Student: The target is a blue (type 1) copper domain-containing protein from a Flavobacteriales bacterium.

Target sequence: MITTAGKRIALPLLLACACLSACSTPEAKDTGAATPEVAKTGHVPTSVAISIAQMKFNPDTVTIQQGDTLIFTNNDVVDHDATALPDSAWTSGPLKPGDSWKVVPGASTEYFCSIHVVMRGDIVVE

Starting minibinder: GKYNFTREGRRFIRKMMREFREYLRENGRPVRRRRWDPRDFRRFFREDYGFTRKDIRKIYDYVN

Tutor: All structures and effects here come from structure prediction, with no binding measured.

Student: What does N4->R do in the binder?

Tutor: Predicted binding is essentially unchanged. In its loop, N4 only grazes target P97 and G98, and arginine just brushes P97. Binder Y3 gains contact with target P97 and a hydrogen bond to D79, without evident benefit. The starting design remains the parent sequence.

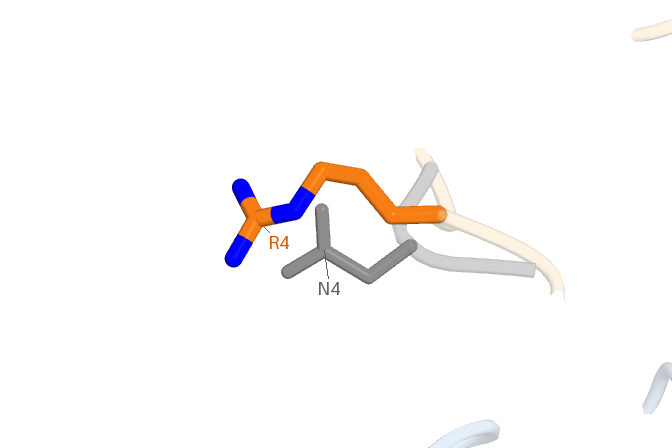
Binder N4->R, with the old side chain gray and the new one orange; target residues, blue when drawn, are too distant here. These views use one predicted model apiece and draw its polar contacts as dashes; the text goes by what most predictions agree on, which may be fewer bonds.

Student: And Y49->S, in helix 2?

Tutor: Again, predicted binding is about the same. Both residues only skim target M55, so the ring seems to contribute little here. Y49 stays.

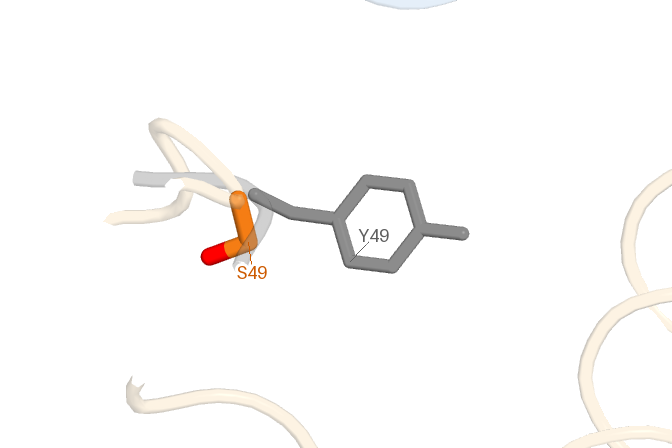
Binder Y49->S, with no target residue near enough to draw.

Student: What about E8->D, in helix 1?

Tutor: It leaves predicted binding much as it was, and is not kept. Glutamate lies against target A53 and N75, whereas the shorter aspartate hardly reaches N75, suggesting that these contacts are dispensable.

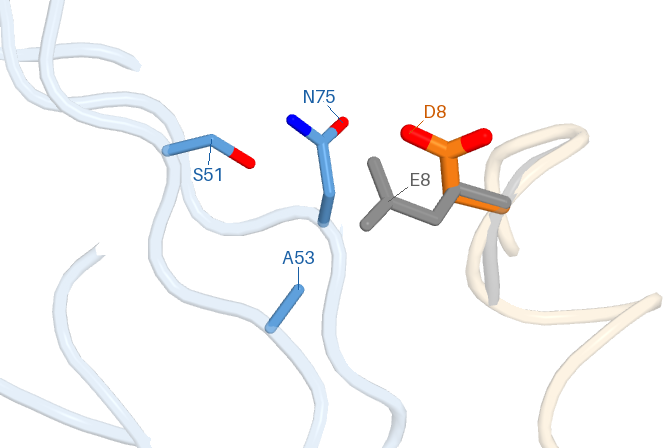
Binder E8->D with target S51, A53 and N75.

Student: How does D55->N fare, in helix 3?

Tutor: Predicted binding is sharply reduced. D55 rests against target V78 and hydrogen-bonds to H116, but the variant cannot be placed reliably on the target. Asparagine is similar in size, so the lost charge, or the exchange of an acceptor oxygen for a donor group, may be responsible. D55 stays.

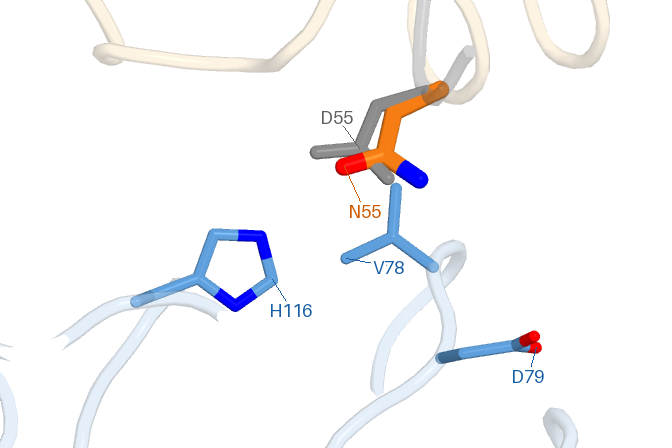
Binder D55->N, laid onto the parent's pose, with target V78, D79 and H116.

Student: What happens with F51->M/T52->I, in the loop before helix 3?

Tutor: Predicted binding is improved, and this becomes the parent sequence. F51 contacts target M55 and V78, while methionine keeps only M55. T52 grazes target H116, while isoleucine settles against I115, a reasonable hydrophobic match.

Elsewhere, binder K54 gains a salt bridge to target D79, and binder K58 a hydrogen bond to the backbone of target V77. Binder T6 and E8 let go of target N75. Since the substitutions arrive together, neither can take the credit alone.

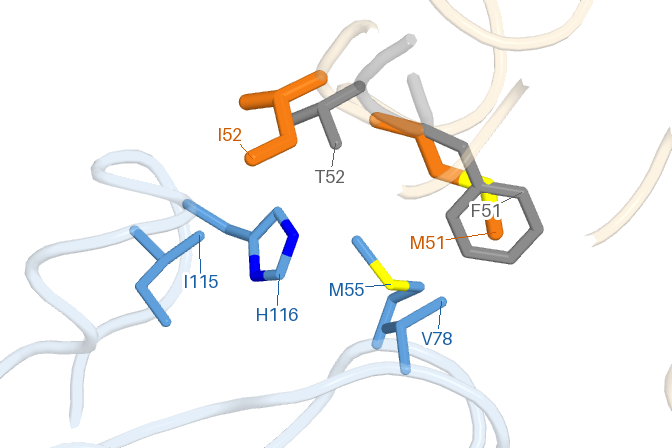
Binder F51->M/T52->I with target M55, V78, I115 and H116.

Student: And F5->L/K58->I?

Tutor: That pair reduces predicted binding and is dropped. Leucine at loop position 5 still meets target V77, but isoleucine in helix 3 cannot make lysine's hydrogen bond to that residue's backbone. The binder shifts, bringing its E8 against target A53 and its I59 against target V77. The lost bond may matter, though this variant cannot separate the two substitutions.

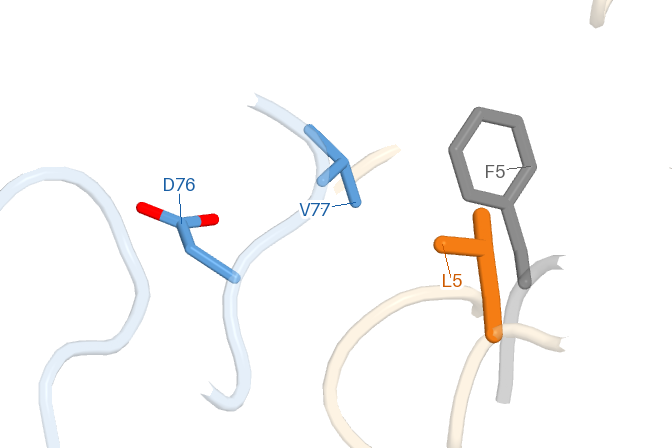
The binder's F5->L substitution with target D76 and V77.

Student: What does F12->Y do, in helix 1?

Tutor: It greatly reduces predicted binding. F12 lies against target Q54, and with tyrosine no dependable arrangement emerges. The added hydroxyl may be hard to accommodate, but there are no new contacts to confirm that. F12 stays.

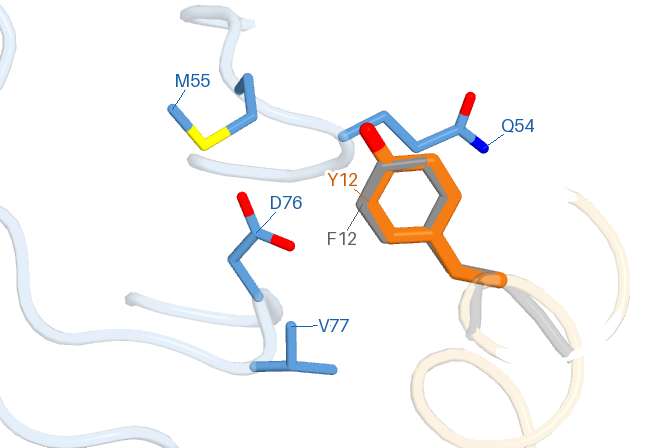
Binder F12->Y, laid onto the parent's pose, with target Q54, M55, D76 and V77.

Student: What about F5->L by itself?

Tutor: Predicted binding is reduced, so F5 is retained. Leucine still touches target V77, yet binder K58 loses its hydrogen bond to the V77 backbone even though the lysine is present. Perhaps the larger ring helps seat the binder so that this bond can form.

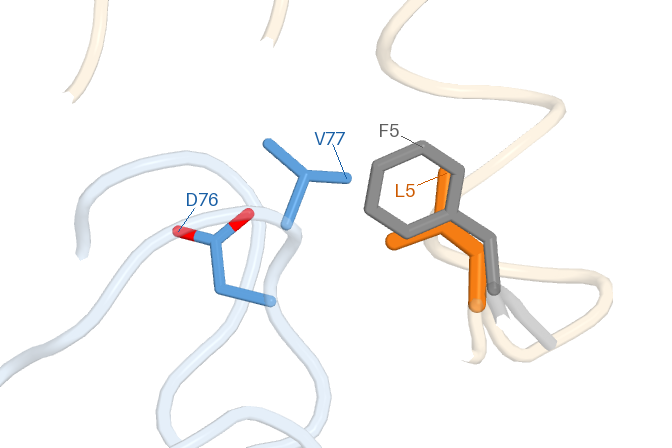
Binder F5->L with target D76 and V77.

Student: And G9->Q, in helix 1?

Tutor: This improves predicted binding and is carried forward. Glycine only brushes target V77. Glutamine hydrogen-bonds to the backbone of target N75 and D76 and lies against D76 and V77, while binder F12 and I59 also gain contact with V77. The likely advantage is a side chain long enough to fill the space, with an amide that suits the loop's exposed backbone.

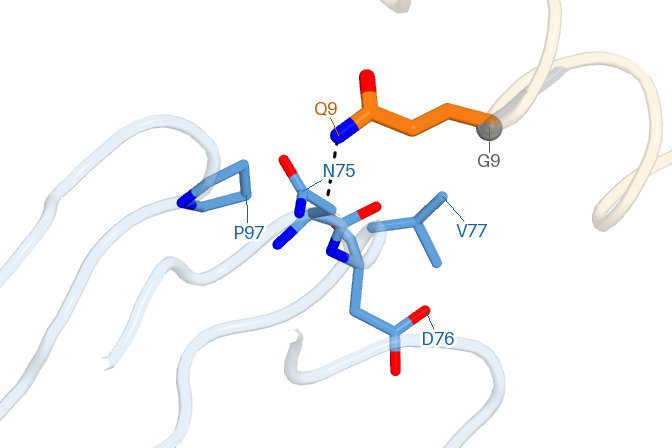
Binder G9->Q with target N75, D76, V77 and P97, the old binder laid onto the new pose.

Student: How does F12->Y behave with Q9 in place?

Tutor: Predicted binding is reduced, though less severely than before. Tyrosine keeps phenylalanine's contacts with target Q54 and V77. However, binder Q9 no longer rests on target D76, binder M51 leaves target M55, and binder K58 trades its bond to the target V77 backbone for a salt bridge with D79. The hydroxyl seems to unsettle the wider interface, and F12 stays.

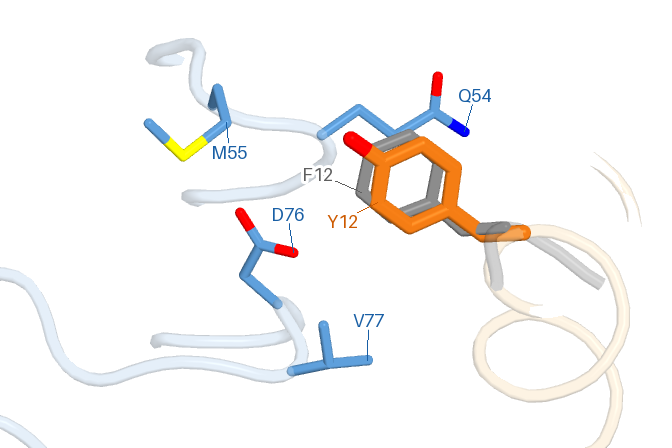
Binder F12->Y with target Q54, M55, D76 and V77.

Student: What about F5->Y?

Tutor: Here predicted binding is effectively unchanged. Tyrosine preserves the contact with target V77 and adds a hydrogen bond to its backbone. That bond may only repay the cost of taking the hydroxyl out of water. The parent sequence keeps F5.

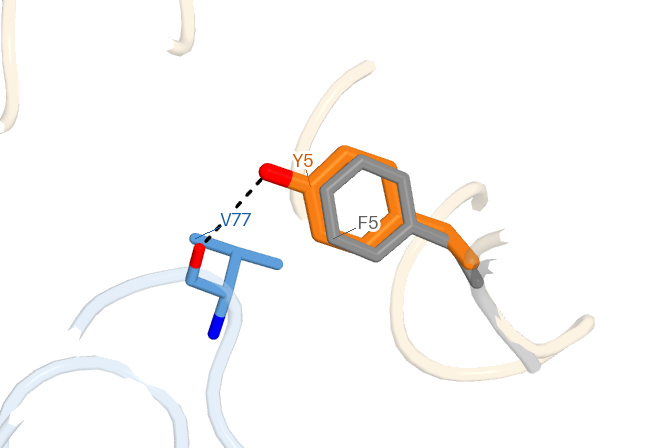
Binder F5->Y with target V77.

Student: What does R32->G do, in a binder loop?

Tutor: Predicted binding is improved, making this the parent sequence. Neither residue has a lasting contact with the target, and binder F12 loses its contact with target V77, so the contacts do not explain the gain.

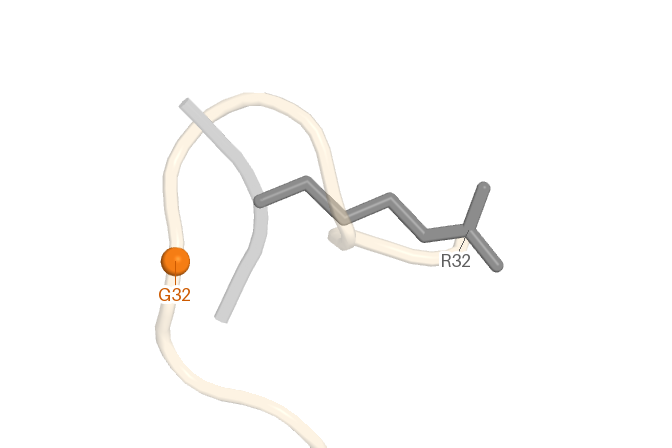
Binder R32->G, with no target residue near enough to draw.

Student: And I13->K/D55->F?

Tutor: Predicted binding is reduced by a wide margin, and the variant, which has no reliable placement, is set aside. In the parent sequence, I13 in helix 1 sits against target V77, and binder D55 engages target V78 and H116. One substitution puts a charge at a hydrophobic contact, and the other replaces a hydrogen-bonding carboxylate with a bulky ring. Either or both could be responsible.

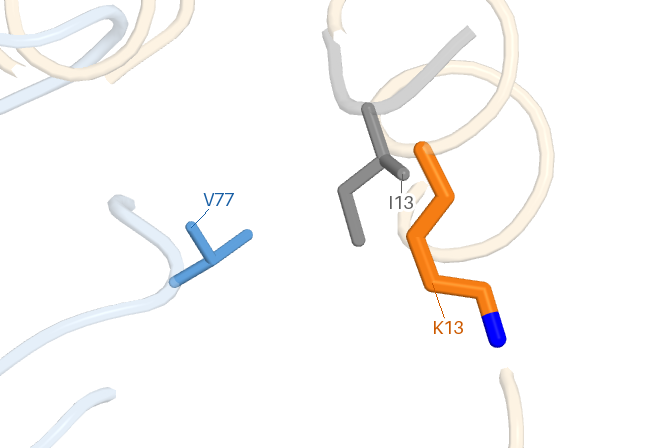
The binder's I13->K substitution, laid onto the parent's pose, with target V77.

Student: How about K54->R, in helix 3?

Tutor: Predicted binding holds about level, so K54 stays. Lysine's salt bridge with target D79 gives way to a glancing contact, while binder F12 gains target V77 and loses M55. That salt bridge appears not to be essential, at least while the positive charge remains.

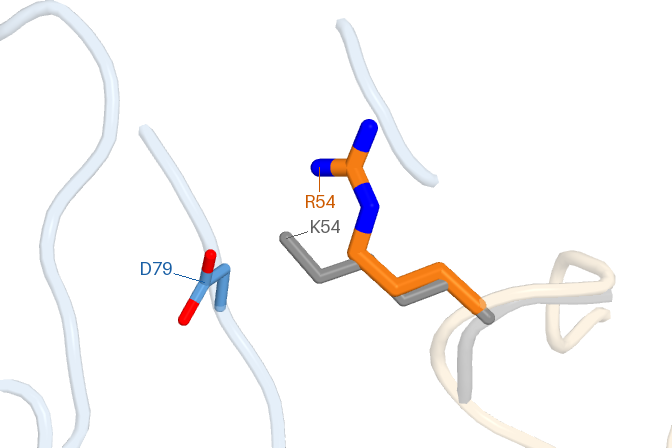
Binder K54->R with target D79.

Student: And P30->R?

Tutor: There is no real change in predicted binding, and P30 stays. This loop position makes no persistent target contact with either side chain. Binder F12 regains target V77, again without apparent benefit.

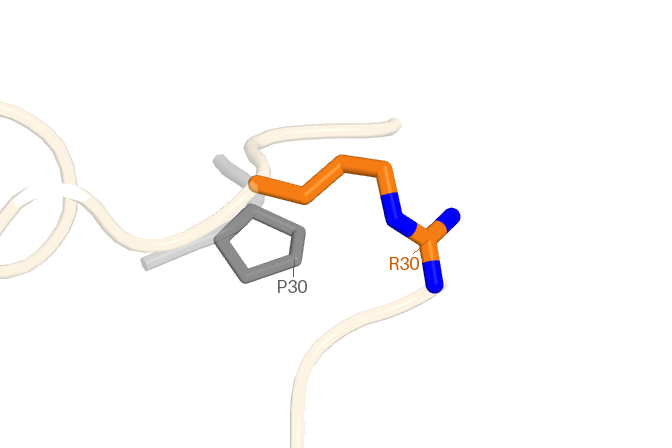
Binder P30->R, with no target residue near enough to draw.

Student: What does E8->D do in the current parent sequence?

Tutor: Predicted binding is unchanged, or nearly so. Neither acid now engages the target consistently, which fits the earlier indifference to length here. E8 is retained.

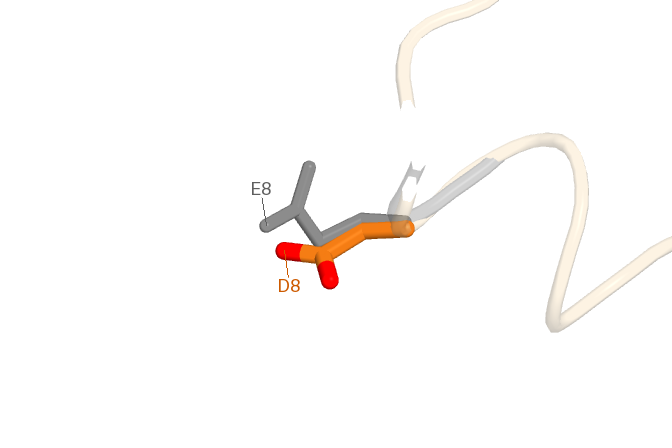
Binder E8->D, with no target residue near enough to draw.

Student: What about Q9->V/K54->Y?

Tutor: The pair strongly reduces predicted binding, leaves no trustworthy placement, and is discarded. Valine lacks the reach and the amide with which Q9 bonds to the backbone of target N75 and D76, and tyrosine cannot form lysine's salt bridge with target D79. The earlier gain from glutamine makes position 9 a plausible cause, but neither substitution is isolated.

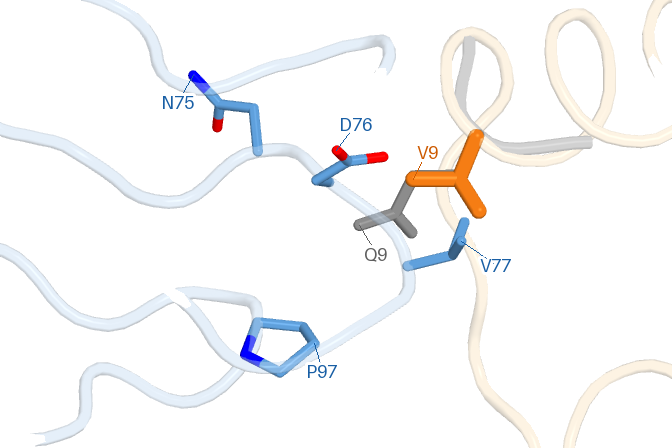
The binder's Q9->V substitution, laid onto the parent's pose, with target N75, D76, V77 and P97.

Student: And F5->A?

Tutor: Predicted binding is reduced, so F5 stays. Alanine loses the ring's contact with target V77. With leucine also unfavorable and tyrosine tolerated, this position seems to prefer an aromatic side chain.

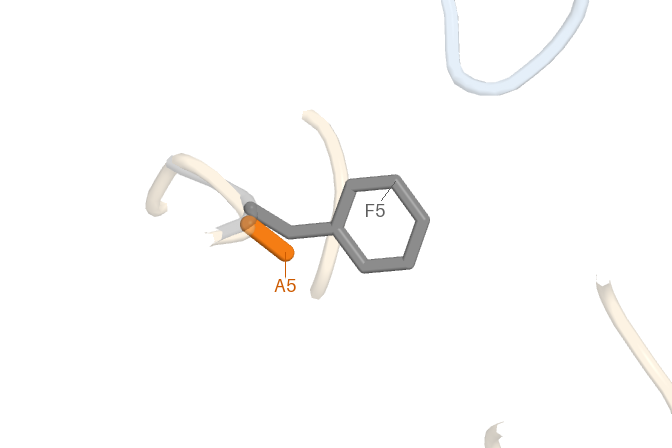
Binder F5->A, the old binder laid onto the new pose, with no target residue near enough to draw.

Student: Which design is best overall?

Tutor: The one carrying G9->Q/R32->G/F51->M/T52->I. Its predicted binding is greatly improved over the start, and its interface is modelled with confidence.

Final sequence: GKYNFTREQRRFIRKMMREFREYLRENGRPVGRRRWDPRDFRRFFREDYGMIRKDIRKIYDYVN

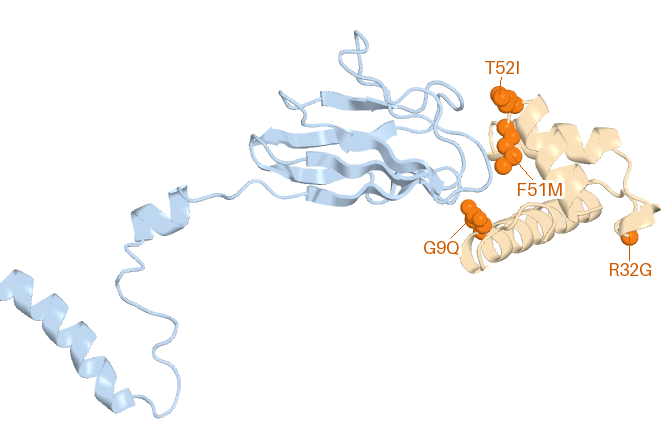
The final complex, with the target pale blue, the binder pale orange and side chains that differ from the start as orange spheres.

Student: So what does this target want from a binder?

Tutor: The predictions favor hydrophobic cover for its loops, together with well-placed hydrogen bonds. Target V77 is central, met by an aromatic ring at binder position 5 and by binder I13 and I59. Binder F12 lies against target Q54 and M55, with binder Y49 and M51 also on M55 and binder I52 on target I115. M51 and I52 are supported only as a pair.

Among the binder's polar residues, the predictions favor glutamine at 9 for the backbone of target N75 and D76, and aspartate at 55 for target H116. Binder K58 bonds to the backbone of target V77, and position 54, near target D79, accepts lysine or arginine. Glycine at binder position 32 is favored for reasons the contacts leave open.

In the binder, they argue against leucine or alanine at 5, tyrosine at 12 and asparagine at 55, and against the pairs I13->K/D55->F and Q9->V/K54->Y.